Varying an antibody Fv against a Chloroflexota protein

The target was a gamma-butyrobetaine hydroxylase-like N-terminal domain-containing protein from Chloroflexota: MSMTNKVRPTHVTADRERRVVIIQWSDGRECSYSFAGLRAVCPCVLCQGGHALMGRPADRLLLAKSQNDALNLDAATPVGSYAVQFAWNDGHDSGIYTWDYLYEAGL

The starting binder was an antibody Fv with these heavy and light chains: VH: QITLKESGPTLVKPTQTLTLTCTFSGFSLSNSDNKVSWIRQPPGKALEWLALINFNDKVYNNPSLKSRLTVTKDTSKNQVVLTMTNMDPVDTATYYCARTGPSYTLDYWGQGTLVTVSS VL: DIQMTQSPSSLSTSVGDRVTITCRASQGVFFLLAWYQQKPGKAPKLLIYEVSKLQSGVASRFSGSGSGTDFTFTISSLQPEDVATYFCQQGPIQTITFGQGTKLEIK

Folding the sequences together gives this model.
């Protein structure tokens, strides 16, 4: 039970018409994350403004309110079992989004 | 409407450098959704992705071939150039260029050009 | 890096039969999974992208499904013009990988 207390993704996909990443979670929740919002809350050191600012929860207002009609998701790949890396069409691909980060952001 | 065509030598000798040009129309690499990939296929064998180039000149390479590959582009001419060094007979293959869109989909391919590496 | 293994490596069956080809990834690939058809002497043609989405102009007898590491390509009723080699493809960030191919023939 302790190894299964953490919520994990069961399905990850993109809806390019709505410009969202859709994640189905092991607790039955489905969360929708806009491309613009995900890009705006990118957790990489450059986007966070340095190592001292790393590890903070996503800014949910920034996630919800960000808009960028030109932004598209080029790729997504797993990083171990704990995270996903997104590549954006603006050339940015250094963000490693943990599942904990994404789950908490989608509440 | 979208087309791609590979051009370059069809015969190279071992140790020589191969240079291939992909000329395309109907899309532009100034649009950051578009990328161009190079793929090869030895006769009767599987497809092998070689590299892609993005709108901002970022290049992703097949790790097993990275030291041998250079990819550049000229967006104004709608051209991408592949350079592959130290050619060997095992590199004999049909070489393709293809448009690579979002989700790394290879939706438009050139007709391919057979490159034979032989003494 | 991710390796893609297709099964079977070759298949011979009759016109009208249902054809199933599988592709297994060494790691999860999310939604970045495509299927290609290649006829002798021709460039590959994209049939299915993002696991299950039919490329424009592709016959509806072709379909794809799957998640995680296991993916399936189906021809619901084999036609004579479907004789070809079929490849799966995934695109994690920084690399693109093809399966080894499945040669489909008619008895």
């Amino acid at each position: 039970m302790s190894m299964t207390n953490k919520v994990r993704p069961t399905h990850v996909t993109a809806d390019r018409e709505r410009r969202v990443v859709i994640i189905q979670w092991s607790d039955g929740r489905e969360c929708s994350y806009s491309f613009a919002g995900l890009r705006a809350v990118c957790p990489c050191v450059l986007c966070q403004g340095g190592h001292a600012l790393m590890g903070r929860p996503a800014d949910r207002l920034l996630l919800a309110k960000s808009q960028n009609d030109a932004l598209n998701l080029d790729a997504a790949t797993p990083v171990g079992s704990y995270a996903v890396q997104f590549a954006w069409n603006d050339g940015h691909d250094s963000g490693i989004y943990t599942w904990d980060y994404l789950y908490e952001a989608g509440l | 409407q979208i087309t791609l065509k590979e051009s370059g030598p069809t015969l190279v000798k071992p140790t020589q450098t191969l240079t291939l040009t992909c000329t395309f129309s109907g899309f532009s690499l100034s649009n950051s959704d578009n990328k161009v990939s190079w793929i090869r296929q030895p006769p009767g064998k599987a497809l092998e992705w070689l590299a892609l180039i993005n709108f901002n000149d970022k290049v992703y390479n097949n790790p097993s071939l990275k030291s041998r590959l250079t990819v550049t582009k000229d967006t104004s001419k709608n051209q991408v150039v592949l350079t592959m060094t130290n050619m060997d007979p095992v590199d004999t293959a049909t070489y393709y260029c293809a448009r690579t869109g979002p989700s790394y989909t290879l939706d438009y391919w050139g007709q391919g050009t057979l490159v034979t590496v032989s003494s | 890096d991710i390796q893609m293994t297709q099964s079977p490596s070759s298949l011979s069956t009759s016109v009208g039969d249902r054809v199933t080809i599988t592709c297994r990834a060494s790691q999860g690939v999310f939604f970045l999974l495509a299927w290609y058809q290649q006829k002798p002497g021709k460039a590959p043609k994209l049939l299915i992208y993002e696991v299950s989405k039919l490329q424009s102009g592709v016959a509806s007898r072709f379909s794809g499904s799957g998640s995680g590491t296991d993916f399936t390509f189906t021809i619901s009723s084999l036609q004579p013009e479907d004789v070809a080699t079929y490849f799966c493809q995934q695109g994690p960030i920084q690399t693109i990988t093809f399966g080894q191919g499945t040669k489909l023939e008619i008895k």

The site centred on a target strand running from Asp74 to Pro78. The light chain covered a largely nonpolar patch formed by this strand, Val12 to Ala14, Val84 and Trp99. The heavy chain faced more polar ground, including Asp74, Asn89, Asp90 and Asp93, and both chains reached target Arg16.

All structures and outcomes here were computed, so every verdict on binding is a prediction and not a measurement. Each design was compared with its parent, the best design up to that point. Residues are numbered sequentially along each chain, without an antibody numbering scheme.

The first design, light F31V, scored far below the starting parent. Light Phe31 had rested against target Thr13, Ala14 and Ala76, and with valine the complex could not be modelled reliably. A short, branched side chain probably could not cover the surface that the ring had spanned.

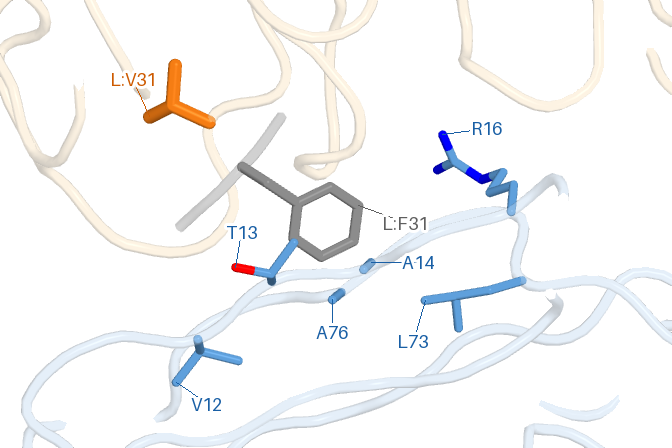
Light F31V near target Thr13, Ala14 and Ala76, with the old side chain in gray, the new one in orange and target residues in blue. Only one of the repeated predictions is pictured each time, with dashes for its possible hydrogen bonds; the discussion ignores those that don't recur across predictions.

Heavy D33S underperformed the parent in silico by a wide margin. Heavy Asp33 had hydrogen-bonded to target Asn89 while sitting close to the like charge of target Asp74. Removing that repulsion might seem helpful, but the serine design had no dependable binding arrangement. The aspartate's hydrogen bonding may have been worth more than its charge cost.

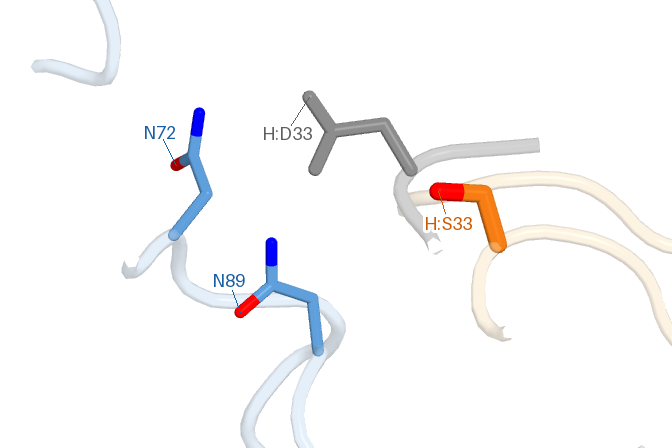
Heavy D33S with target Asn72 and Asn89.

With light I93L, the design fell far below the parent. Light Ile93 had lain against target Ala75, Thr77 and the stretch from Gln85 to Ala87. Leucine is similarly hydrophobic but branches farther from the backbone, so shape may have mattered, although the predicted complex was too uncertain to show how.

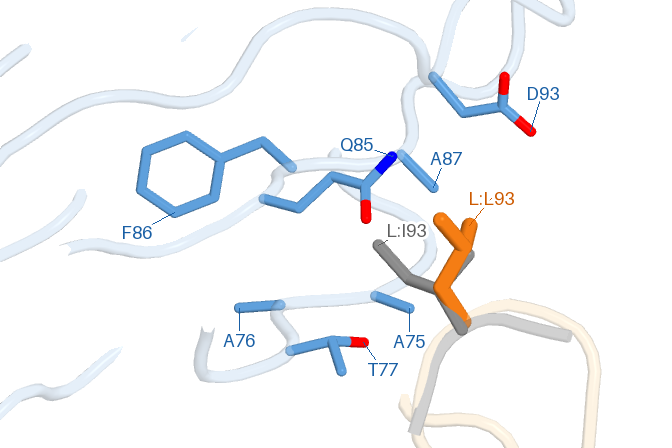
Light I93L among target Ala75, Thr77, Gln85, Phe86 and Ala87.

Light F31L scored far below the parent. Leucine offered more bulk than valine toward target Thr13, Ala14 and Ala76, yet again the Fv could not be placed with confidence. This suggested that the patch needed a broad, flat ring as well as hydrophobicity.

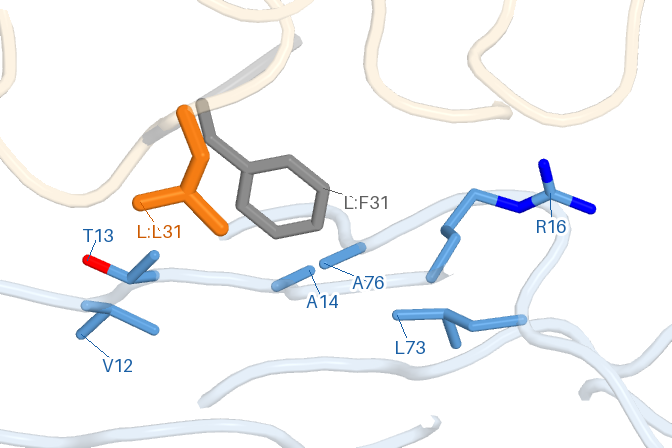
Light F31L beside target Thr13, Ala14 and Ala76.

Next came heavy S103R, which greatly underperformed in silico. Heavy Ser103 had hydrogen-bonded to target Arg16 and paired its backbone with that of target Asp74. No trustworthy complex emerged with arginine, whose long, positive side chain could plausibly have both crowded and repelled Arg16.

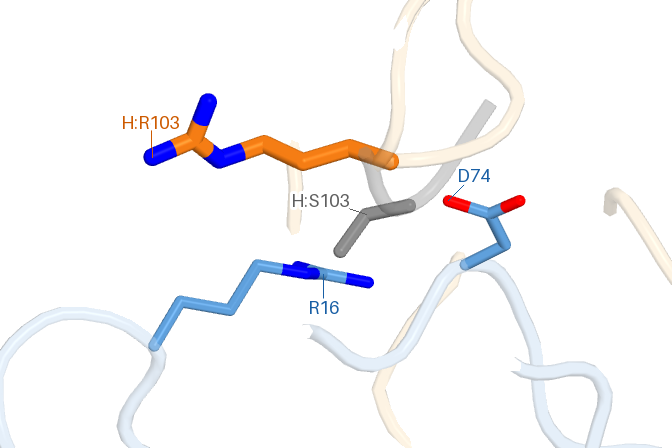
Heavy S103R with target Arg16 and Asp74.

Light I93N scored above the parent and was carried forward. Asparagine gave up most of isoleucine's packing but stayed against target Thr77, to which its backbone now made a hydrogen bond. Elsewhere, heavy Pro102 came into contact with target Arg16. Taken with the leucine result, this suggested that local fit and backbone placement counted for more here than nonpolar bulk.

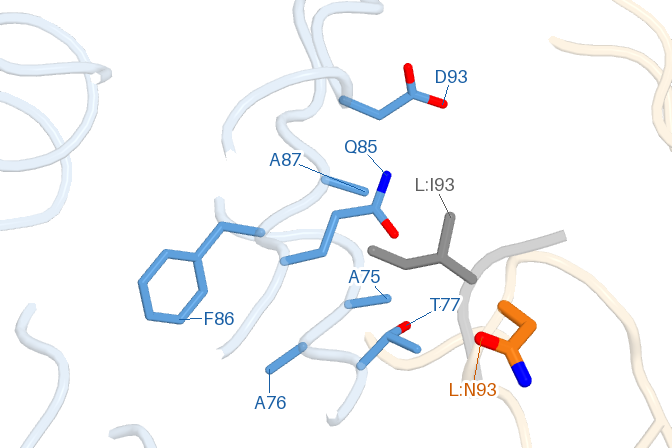
Light I93N near target Ala75, Thr77, Gln85 and Ala87.

On that new parent, light G28N outperformed in silico and was kept as well. Both glycine and asparagine only grazed target Pro78, and light Phe31 lost its contact with target Ala76. The contacts did not explain the gain.

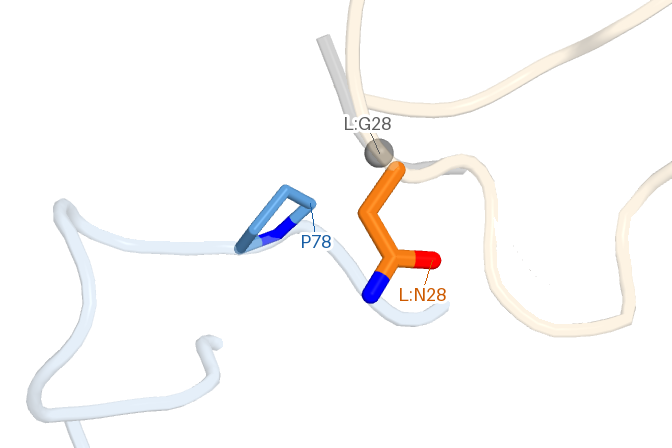
Light G28N beside target Pro78.

Heavy S103Y scored far below the parent, which now carried light G28N/I93N. Tyrosine preserved the backbone hydrogen bond with target Asp74 and leaned on Arg16, Leu73 and Asp74, but serine's hydrogen bond to Arg16 was gone. Target Arg16 also switched salt-bridge partners, leaving light Glu50 for heavy Asp33. The added packing apparently did not make up for disturbing the arginine's original contacts.

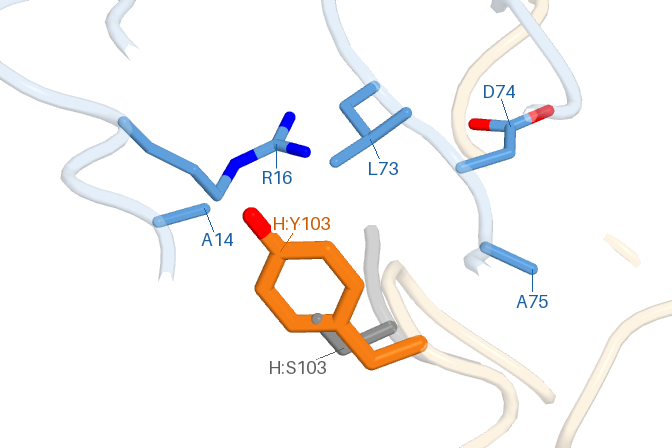
Heavy S103Y with target Arg16, Leu73 and Asp74.

Heavy S103M, at the same position, underperformed sharply in silico. Methionine touched target Arg16 and Leu73 and kept the backbone pairing with Asp74. Light Gln94 also gained contact with target Ala87, and heavy Asp33 was no longer close to target Asp74. Like tyrosine, however, methionine made no hydrogen bond to Arg16, which pointed to a need for a small polar side chain here.

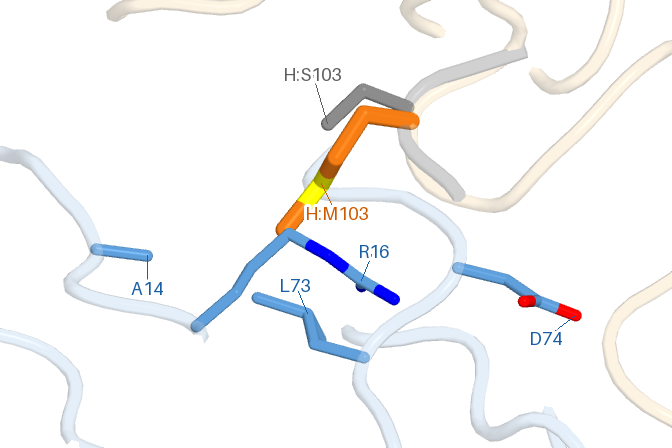
Heavy S103M near target Arg16, Leu73 and Asp74.

The heavy S32G design scored about level with the parent and was not adopted. Heavy Ser32 had hydrogen-bonded to both the backbone and side chain of target Asn89, whereas glycine only brushed Asn89 and Asp74. Its neighbour, heavy Asp33, lost a hydrogen bond to target Asn72 but also escaped the nearby charge of Asp74. Either these changes offset one another or the serine's bonds contributed little.

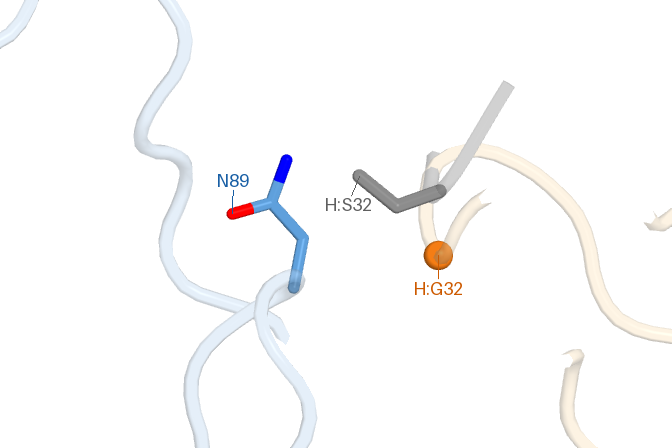
Heavy S32G beside target Asn89.

Heavy P102N landed far below the parent. Proline had simply rested against target Arg16, while asparagine kept that contact and added hydrogen bonds to Arg16 and Asn72. Light Phe31 gained target Val12, and the like-charge pairing at heavy Asp33 disappeared. None of this accounted for the drop. One possibility is that proline's rigid ring had held the heavy CDR3 loop in a useful shape.

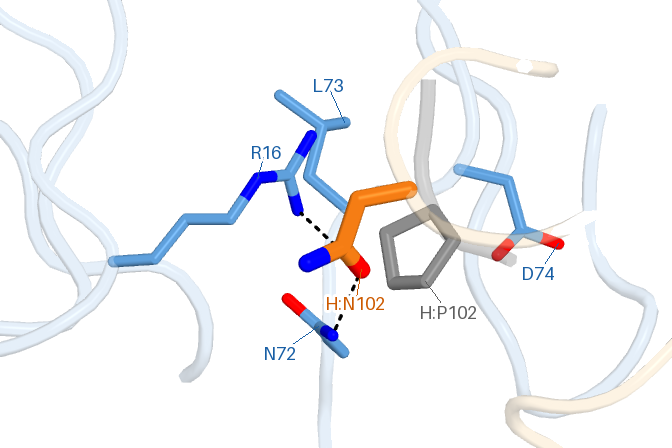
Heavy P102N with target Arg16 and Asn72.

Light F31L was then tried on the current parent and scored far below it. By this stage light Phe31 lay against only target Thr13 and Ala14, yet leucine once more left the model without a reliable complex. The substitutions at light positions 28 and 93 did not appear to have eased the need for a ring.

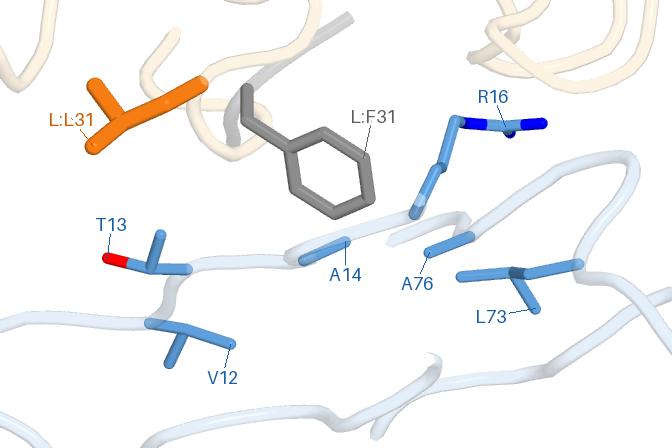
Light F31L shown against target Val12, Thr13 and Ala14.

Heavy S32Q performed on a par with the parent in silico, so serine stayed. Glutamine still touched and hydrogen-bonded to target Asn89, though it lacked serine's bond to that residue's backbone. With both glycine and glutamine tolerated, this position seemed to care little about side-chain size.

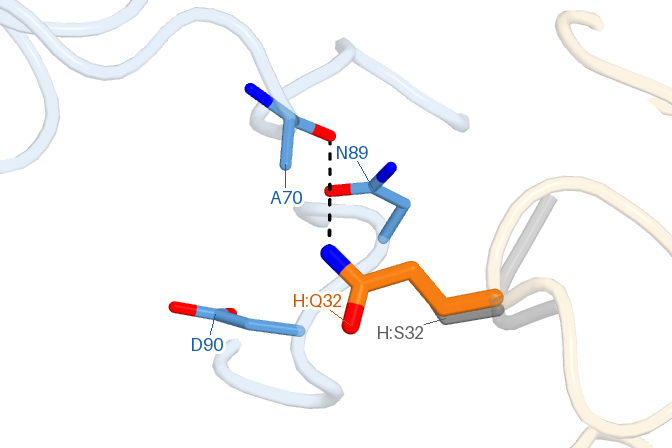
Heavy S32Q near target Ala70, Asn89 and Asp90.

Light F31W scored about the same as the parent, which was retained. Tryptophan kept the contacts with target Thr13 and Ala14 and extended to Val12, Leu73 and Ala76. Heavy Lys58 gained a hydrogen bond to the backbone of target Gly91, and heavy Asp33 no longer sat near target Asp74. Set against valine and leucine, this supported a preference for an aromatic ring, with no evident reward for a larger one.

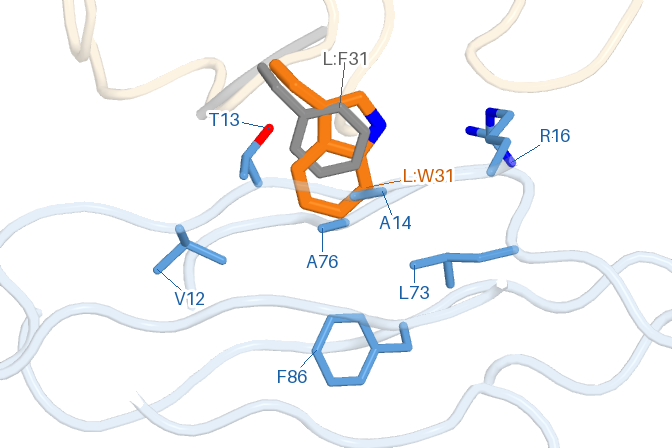
Light F31W among target Val12, Thr13, Ala14, Leu73 and Ala76.

Light P92S outperformed the parent in silico and took its place. Proline had made only glancing contact with target Ala76 and Thr77. Serine formed a hydrogen bond to the backbone of Ala76, and light Phe31 picked up target Val12. A small hydroxyl group probably suited the exposed backbone of this strand, giving the loop another anchor beside light Asn93.

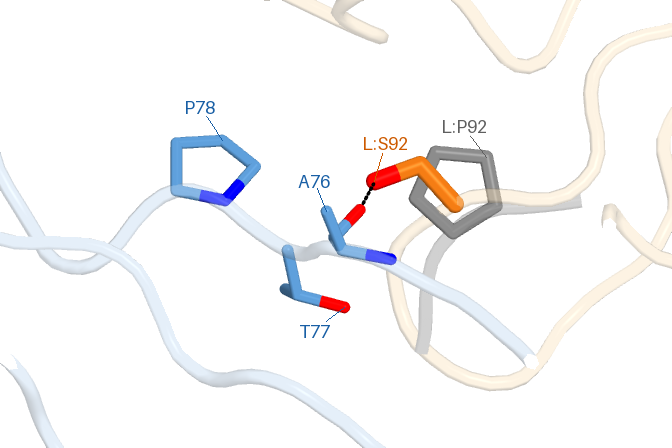
Light P92S with target Ala76, Thr77 and Pro78.

The best design overall carried light G28N/P92S/I93N with an unchanged heavy chain. It scored far above the start, and its interface was predicted with confidence.

Its sequence was: VH: QITLKESGPTLVKPTQTLTLTCTFSGFSLSNSDNKVSWIRQPPGKALEWLALINFNDKVYNNPSLKSRLTVTKDTSKNQVVLTMTNMDPVDTATYYCARTGPSYTLDYWGQGTLVTVSS VL: DIQMTQSPSSLSTSVGDRVTITCRASQNVFFLLAWYQQKPGKAPKLLIYEVSKLQSGVASRFSGSGSGTDFTFTISSLQPEDVATYFCQQGSNQTITFGQGTKLEIK

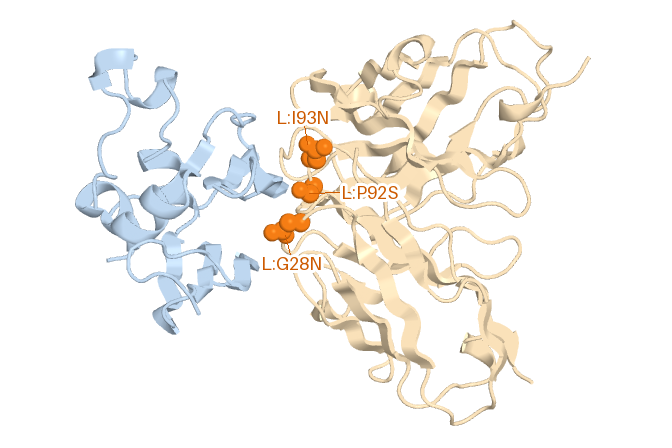
The whole final complex, with the target in pale blue, the binder in pale orange and the side chains of light G28N/P92S/I93N as orange spheres.

Against this target, the predictions favored a binder that covered the nonpolar patch with aromatic rings and hydrogen-bonded along the central strand. Light position 31 needed phenylalanine or tryptophan over target Val12 to Ala14. Beside it, light Phe30 reached target Pro78, Val84 and Trp99, though it was never varied. Along the strand, small polar residues did best: light Ser92 at target Ala76, light Asn93 at Thr77, and heavy Ser103 at Asp74 and the nearby Arg16. Asparagine was also preferred to glycine at light position 28, for reasons that remained unclear.

On the polar side, the predictions favored keeping heavy Pro102 against target Arg16 and heavy Asp33 bonded to target Asn72 and Asn89, while heavy position 32 was permissive. Salt bridges from light Glu50 to target Arg16, heavy Lys35 to target Asp74 and heavy Lys58 to target Asp93 were present in both the starting and final models, but were not tested directly. The substitutions to avoid were valine or leucine at light 31, leucine at light 93, serine at heavy 33, asparagine at heavy 102 and bulky side chains at heavy 103, even where they added contacts.